Scientist: The target is a DUF4325 domain-containing protein from Clostridium.

Target sequence: MKIINLGKCKKSESKVLSGRDVGIKWRKNFELNKIDNLDDEIEIIVPDDLYSINISFFLGLFGDSVRALGAEGFKNKYKFKCDDFLKKNIDKYIDKALRTSDILKG

Starting binder sequence: SLAELKAALAEVKRKAKTLTEPKDIERAQILITMMERLIAIHKQSKPSEKAFLRARTLILNVADDPGMDVTYEELRAMQDEVLANN

Predicted structure:
């Protein structure tokens, strides 16, 4: 099991992850395109001093993984270690990644 | 911080003046109401930084995702739950 700690992504005094471009930058840094082609499970650690993750950052970092793997495949591969607030947010962000892409491609 | 929330509120108010579609106008009013509510709560009850930033994220996610369907009642309930759990 590989481990990714999202604390690496925050600015030194920030307690929130935000920005689609920042998410895209870290997607490349973590090489998630390659990871998505592997069978390994990934543990995502959200440290206690990271209070929130905005939707734009999530979509930049994980949106392509959600679309490639599907909601169930993504949840089976990416195991988030965080509290219920963040888990509820992430569930909504997964739904958003799938819903908006389909609607706009019509 | 509170200053960042007040700046976001001013920006939403400024952008709202240029909106023409009724649904966009209604959505902007919901965001304004929720931001003003959070500012008032901050003054009255001094929530923790964690609770405040999480409550702000709920509001700003709505602003960042124009395809999200959220009623005022749902946002208010979510905000209250976040503030009560910290």
């Amino acid at each position: 099991m590989k481990i990714i700690n999202l604390g690496k992504c925050k600015k030194s005094e920030s307690k929130v992850l935000s920005g689609r471009d920042v998410g895209i930058k870290w997607r490349k840094n973590f090489e998630l395109n390659k990871i998505d082609n592997l069978d390994d499970e990934i543990e995502i650690i959200v440290p206690d001093d990271l209070y929130s993750i905005n939707i734009s950052f999530f979509l930049g970092l994980f949106g392509d993984s959600v679309r490639a793997l599907g909601a169930e495949g993504f949840k089976n591969k990416y195991k988030f270690k965080c509290d219920d607030f963040l888990k509820k947010n992430i569930d909504k962000y997964i739904d958003k990644a799938l819903r908006t892409s389909d609607i706009l491609k019509g | 911080s509170l200053a960042e929330l007040k700046a976001a509120l001013a920006e939403v108010k400024r952008k709202a003046k240029t909106l023409t579609e009724p649904k966009d106008i209604e959505r902007a009013q919901i965001l304004i109401t929720m931001m003003e509510r959070l500012i008032a709560i901050h003054k009255q009850s001094k929530p923790s930084e964690k609770a405040f930033l999480r409550a702000r994220t709920l509001i700003l996610n709505v602003a960042d995702d124009p395809g999200m369907d959220v009623t005022y009642e749902e946002l208010r309930a979510m905000q209250d739950e976040v503030l009560a759990n910290n």

Every structure and binding outcome discussed here is a computational prediction, not a measurement.

The binder's K50, in its third helix, rests against the target's Y51. Does K50E make it a weaker binder?

Colleague: Yes, it is predicted to be weaker. E50 still rests on Y51, but puts a negative charge near the target's D83. That repulsion probably outweighs a new hydrogen bond from binder D64 to target S56.

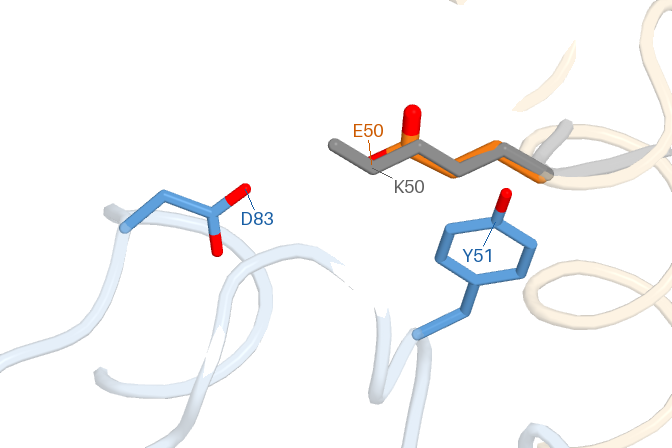
K50E is shown with target Y51 and D83, with the old side chain gray, the new one orange and target residues blue. These views use one predicted model apiece and draw its polar contacts as dashes; a bond that most other predictions lack is treated as absent in the text.

Scientist: G67, in a binder loop, only grazes the target's K96 and R99. Is G67A an improvement?

Colleague: No, predicted binding is neither better nor worse. The A67 backbone hydrogen-bonds to K96, and binder D69 forms salt bridges with K96 and R99. Target N54 trades its hydrogen bond with binder T57 for one with N61. The added contacts bring no clear benefit, so the starting design remains the parent sequence.

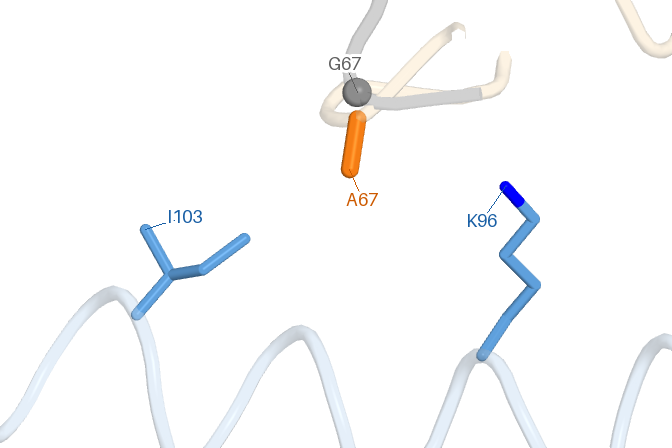
G67A is shown with target K96 and I103.

Scientist: The binder's E49, in helix 3, lies against target K15 and Y51 and forms a salt bridge with K15. Does E49R disrupt association?

Colleague: Yes, the modelled association suffers. R49 makes only glancing contact with target E13, K15 and Y51. Reversing the charge beside a lysine removes the salt bridge, and the packing goes too, which likely explains the loss.

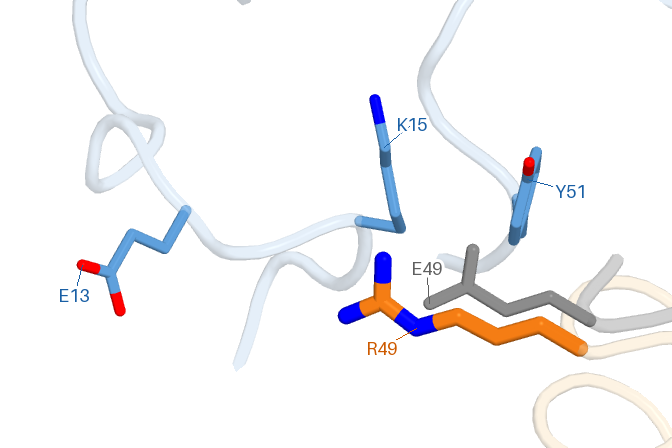
E49R is shown with target E13, K15 and Y51.

Scientist: Further along that helix, N61 hydrogen-bonds to the target's I55 backbone and to Y93, and packs against both residues. Does N61V give a better or a worse binder?

Colleague: Neither; it is predicted to stay comparable. Valine cannot make those side-chain hydrogen bonds and just brushes Y93. The binder shifts, losing the packing of L53 on target Y51 and of T57 on target S52. Its D64 now reaches target I55 and K96, and its D69 meets R99, which may compensate.

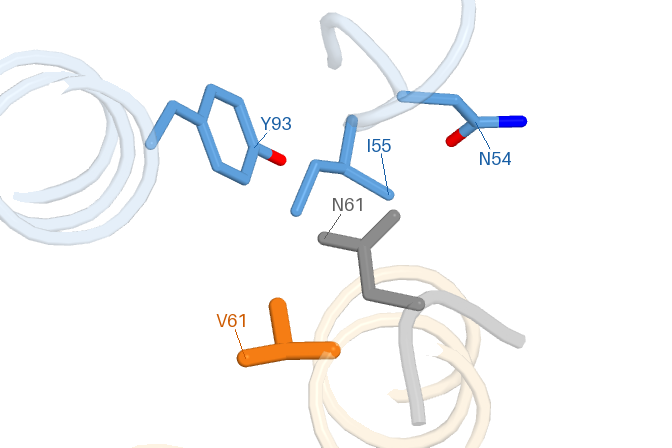
N61V is shown with target N54, I55 and Y93.

Scientist: The binder's R54, also in helix 3, hydrogen-bonds to the backbone of target Y51, forms a salt bridge with D83 and lies against F85. What does R54K do to affinity?

Colleague: It sharply lowers predicted affinity, and no reliable binding arrangement emerges. Lysine keeps the charge, so charge alone seems insufficient. Arginine's broad, flat end can donate hydrogen bonds in several directions, which probably lets it serve Y51 and D83 together.

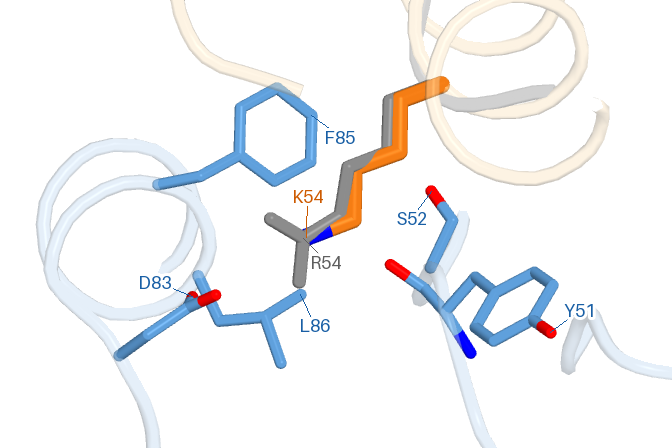
R54K is overlaid on the parent's pose, with target Y51, S52, D83, F85 and L86.

Scientist: Should I prioritize R54E, which replaces that same link to target Y51, D83 and F85?

Colleague: No, predicted binding falls steeply, again without a trustworthy pose. Glutamate cannot donate a hydrogen bond to the backbone, and would presumably repel D83.

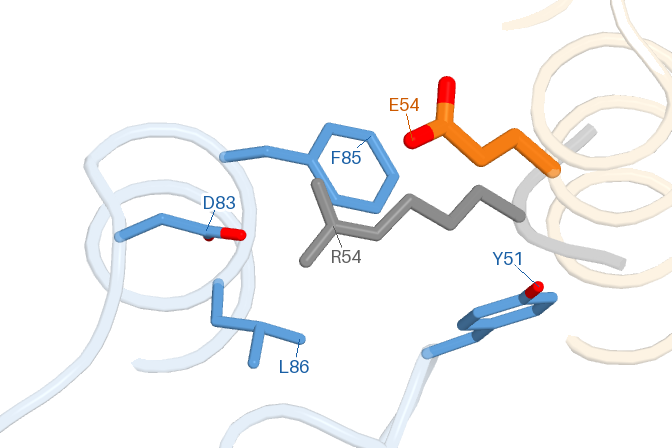
R54E is shown with target Y51, D83, F85 and L86.

Scientist: Back at the binder's N61, bonded to target I55 and Y93, does N61E weaken binding?

Colleague: Yes, the prediction is weaker. E61 keeps Y93, hydrogen-bonds to target N89 and forms a salt bridge with K92, but leaves I55. Binder L53 also loses its packing on Y51, and T57 loses its packing on S52 and its bond to N54. The longer side chain seems to find new partners at the expense of the original fit.

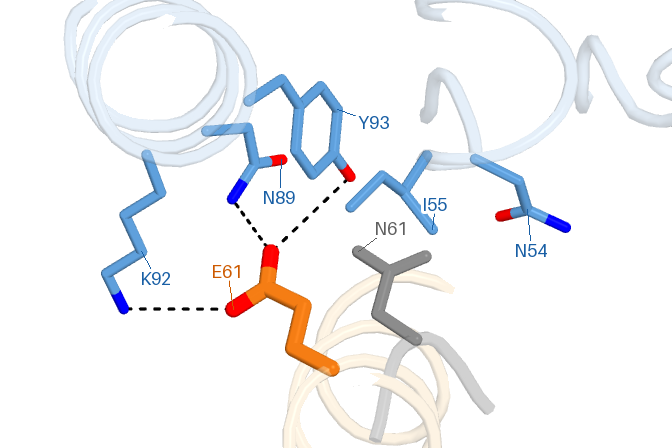
N61E is shown with target N54, I55, N89, K92 and Y93.

Scientist: The binder's K50 touches target Y51, while T57, in the same helix, packs against and hydrogen-bonds to target S52 and N54. Is K50R with T57I an improvement?

Colleague: No, it is a predicted regression. R50 keeps Y51 and adds a salt bridge to target D83. Binder L60 gains contact with N54, and D64 bonds to target S56. I57 still touches S52 and N54 but has no hydroxyl to bond with them. That may be the cost, though the paired substitutions prevent a firm attribution.

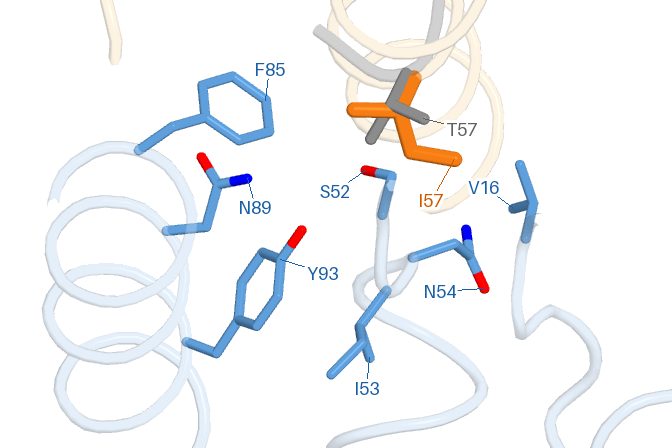
T57I is shown with target residues including S52, I53 and N54.

Scientist: Does R54W disrupt association, with tryptophan replacing the arginine that meets target Y51, D83 and F85?

Colleague: Yes, severely in the prediction, which yields no dependable pose. An aromatic ring might seem to suit F85, but it is probably too bulky and rigid here, and offers D83 no positive charge.

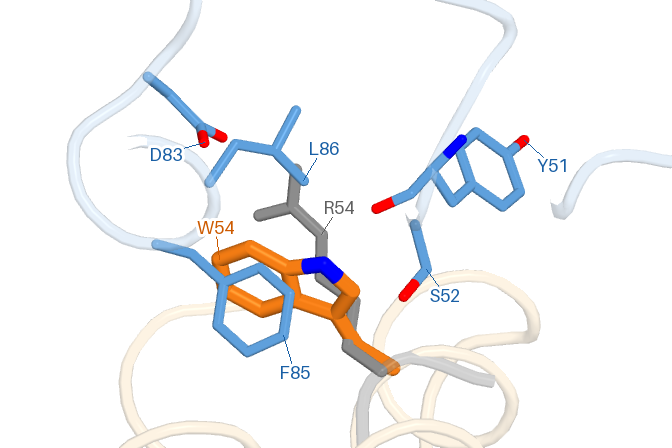
R54W is overlaid on the parent's pose, with target Y51, S52, D83, F85 and L86.

Scientist: The binder's R56, in helix 3, has only slight contact with target V16. Is R56F better or worse?

Colleague: Worse, as modelled. F56 finds no lasting contact with the target, and neighboring T57 loses its hydrogen bond to target N54. That bond also disappears in G67A without a penalty, so the contacts don't really explain this result.

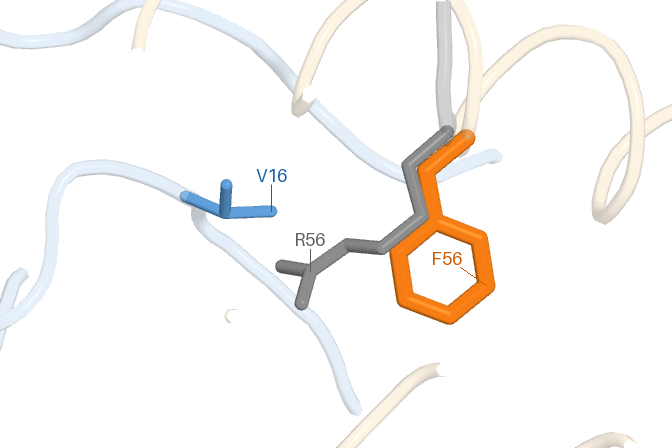
R56F is shown with target V16.

Scientist: What does N61K do to affinity, given the asparagine's bonds to target I55 and Y93?

Colleague: It greatly lowers the expected affinity, leaving no convincing pose. Lysine is long and cannot accept hydrogen bonds, and its charge may be unwelcome near the target's K92 and K96.

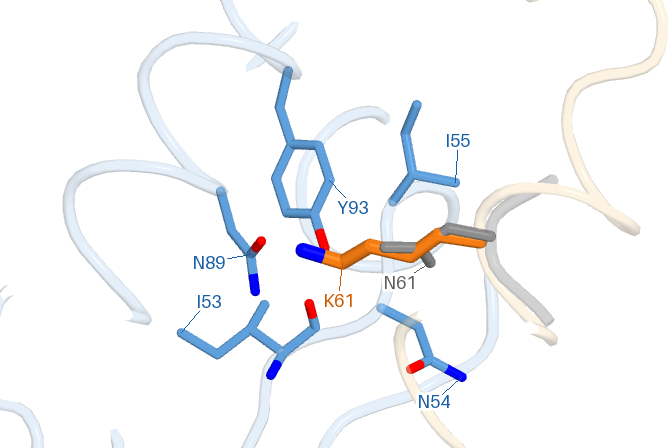
N61K is overlaid on the parent's pose, with target residues including N54, I55 and Y93.

Scientist: Should I prioritize N61Y, putting a ring where the asparagine meets target I55 and Y93?

Colleague: No, computed binding falls. Y61 packs against I55, K92 and Y93 without the hydrogen bonds, and the binder shifts, bringing its D64 against I55. Valine gives up those bonds without a net loss, so tyrosine's bulk is the likelier problem.

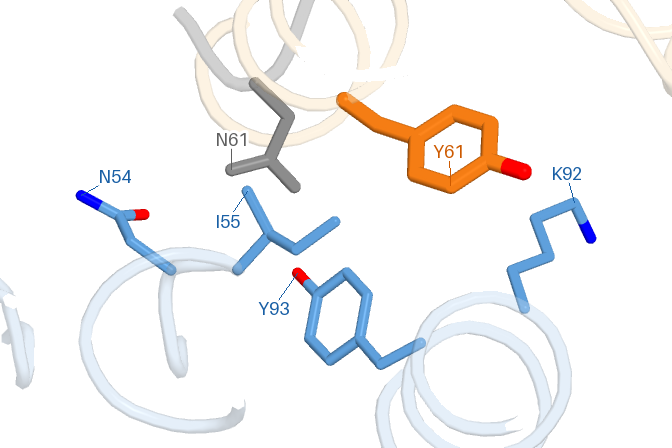
N61Y is shown with target N54, I55, K92 and Y93.

Scientist: Does R54Q weaken the binder, replacing the arginine's contacts with target Y51, D83 and F85?

Colleague: Yes, it is predicted to be weaker, though less so than with lysine, glutamate or tryptophan. Q54 keeps the Y51 backbone bond and the F85 packing, and makes a neutral hydrogen bond to D83. Binder K50 takes up a salt bridge with D83, while T57 loses its bond to target N54. Glutamine's flat amide seems to preserve some of arginine's bonding geometry without its charge.

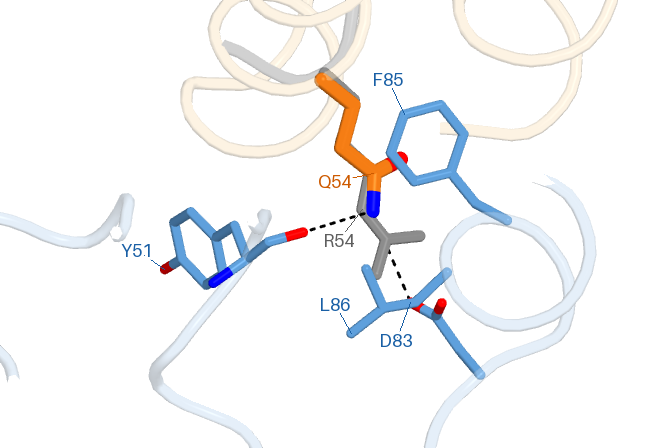
R54Q is shown with target Y51, D83, F85 and L86.

Scientist: The binder's N61 bonds to target I55 and Y93. Its D65, in the following loop, touches I55 and K96 and forms a salt bridge with K96. Is N61Y with D65E an improvement?

Colleague: No, the prediction is a regression. Y61 again packs on I55, K92 and Y93. E65 still touches K96, but leaves I55 and moves its salt bridge to target R20. Binder D69 pairs with target R99, and L53 loses Y51. N61Y is unfavorable by itself, and the longer acid apparently fails to rescue it.

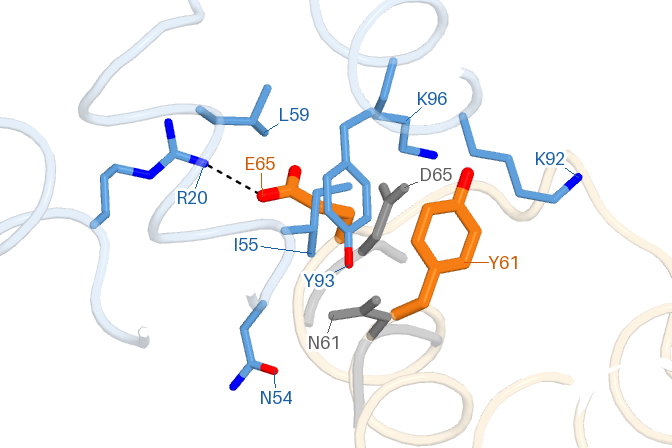
N61Y and D65E are shown with target residues including R20, I55, K92, Y93 and K96.

Scientist: The binder's E49 pairs with target K15, and both E49 and K50 lie against target Y51. Does E49S with K50R disrupt association?

Colleague: Yes, predicted association is badly disrupted, and no pose can be trusted. Serine is uncharged and probably too short to replace glutamate's contacts. That would fit the E49R result, but K50R appears only in pairs, so it may share responsibility.

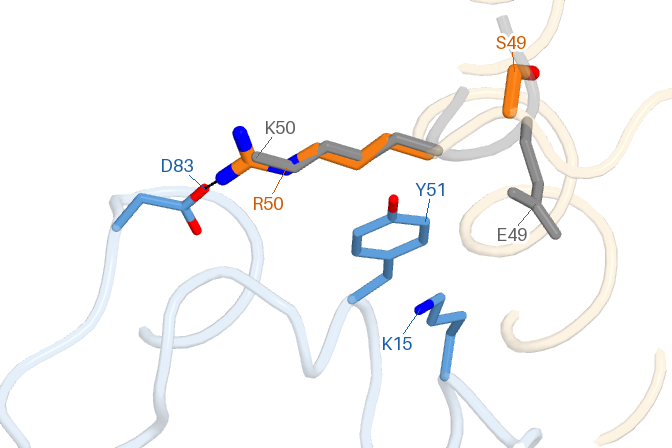
E49S and K50R are shown with target K15, Y51 and D83.

Scientist: The binder's T57 bonds to target S52 and N54, while D64, near the end of helix 3, skims target I55 and S56. Does T57N with D64Y make a better or a worse binder?

Colleague: A much worse one, by prediction. N57 keeps S52 and bonds to target Y93 and the I53 backbone, but leaves N54. Y64 packs against target I55 and L104. These contacts look reasonable and don't account for so large a drop, nor can either substitution be singled out.

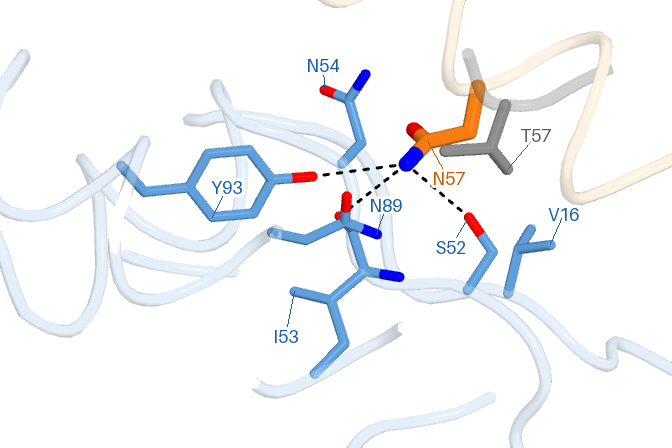
T57N is shown with target residues including S52, I53, N54 and Y93.

Scientist: What does N61D do to affinity, with an acid replacing the amide that bonds to target I55 and Y93?

Colleague: It raises predicted affinity, and this variant becomes the parent sequence. D61 keeps the packing and hydrogen bonds with Y93 and I55, and adds a bond to target N54, which binder T57 gives up. Binder D64 also bonds to target S56. Aspartate has nearly asparagine's shape but is a stronger hydrogen-bond acceptor. Since glutamate fares poorly, the benefit probably depends on having the charge on a short side chain.

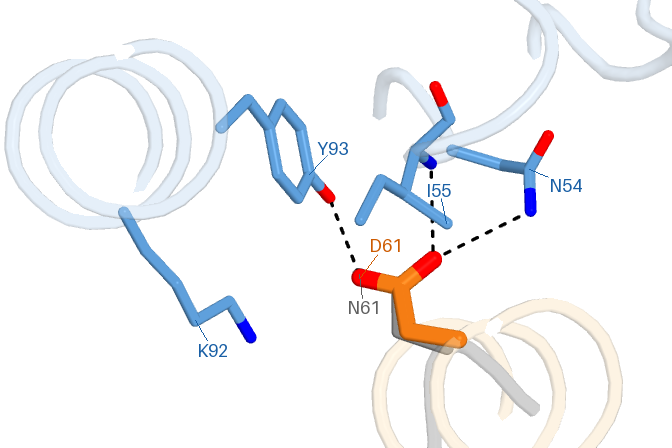
N61D is shown with target N54, I55, K92 and Y93.

Scientist: In this parent, the binder's loop residue D69 hardly reaches target R99. Should I prioritize D69E?

Colleague: There is no particular reason to; predicted binding is essentially unchanged. E69 makes no persistent target contact. Binder T57 loses its packing on target N54, and G67 loses a backbone bond to target K96. Position 69 seems peripheral, and the parent sequence keeps its aspartate.

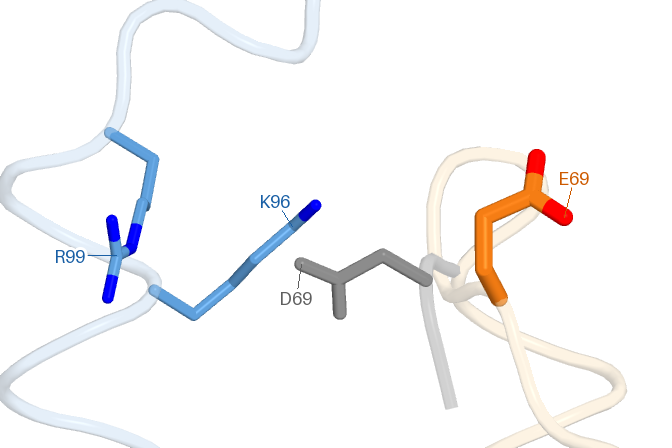
D69E is shown with target K96 and R99.

Scientist: The binder's L53, in helix 3, packs against target K15, V16 and Y51, while M68 in the loop grazes target K96. Does L53E with M68Y make the parent a weaker binder?

Colleague: No, it is predicted to be much stronger, and both substitutions are kept. E53 packs against V16 and Y51, and Y68 still only grazes K96. Binder E49 gains a hydrogen bond to Y51, while G67 loses its backbone bond to K96. Glutamate may suit this partly polar patch, offering a carbon stem for packing and a negative charge near K15, although no salt bridge appears. These modest contact changes don't explain the size of the gain, and neither substitution can be credited alone.

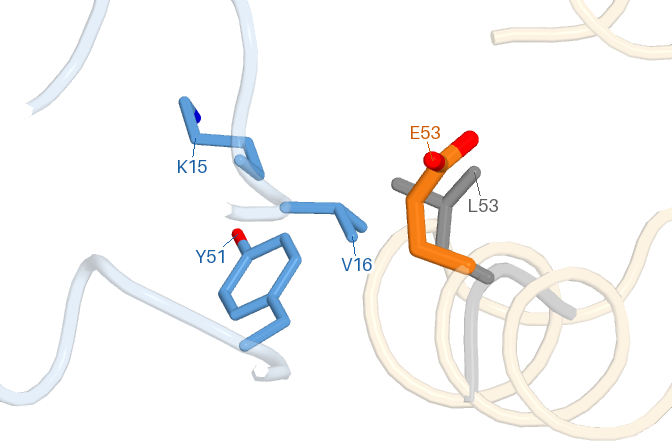
L53E is shown with target K15, V16 and Y51.

Scientist: Which design comes out best overall?

Colleague: The one carrying L53E, N61D and M68Y. It is predicted to bind far better than the starting design, with a confidently modelled interface.

Final binder sequence: SLAELKAALAEVKRKAKTLTEPKDIERAQILITMMERLIAIHKQSKPSEKAFERARTLILDVADDPGYDVTYEELRAMQDEVLANN

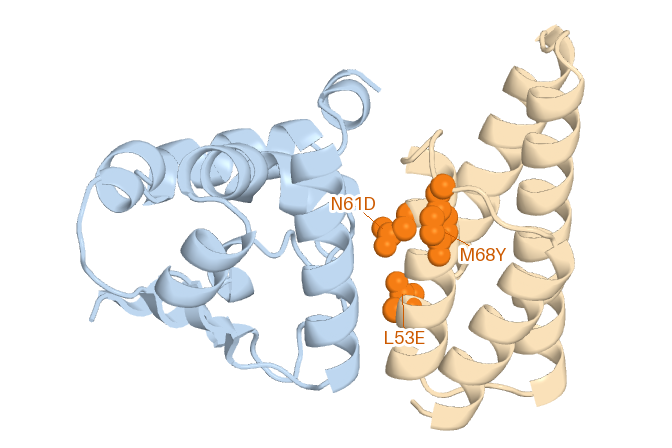
The final complex is shown with the target pale blue, the binder pale orange and side chains that differ from the start as orange spheres.

Scientist: What does this target want from a binder?

Colleague: The predictions favor an interface carried mainly by the binder's third helix. Arginine at binder position 54 links the target's Y51 backbone, D83 and F85, and every replacement tried does worse. At 61 they favor a short acid that bonds to target N54, Y93 and the I55 backbone. Valine is tolerated there, but longer or bulkier side chains are best avoided, especially lysine.

Around target Y51, they favor the binder's E49 and K50, along with E53, whose support comes only in combination with Y68. Avoid reversing the charge at 49 or 50. The small hydroxyl-bearing T57 is worth keeping against target S52 and N54, though its replacements appear only in pairs, and R56 is preferred to phenylalanine.

Completing the modelled interface, binder L60 and D64 meet target N54, D64 also bonds to S56, D65 pairs with K96, and V82 rests on F85. Small changes at binder positions 67 and 69 make little difference. Overall, the predictions favor polar side chains of the right length and shape over added bulk or extra salt bridges that disturb the fit.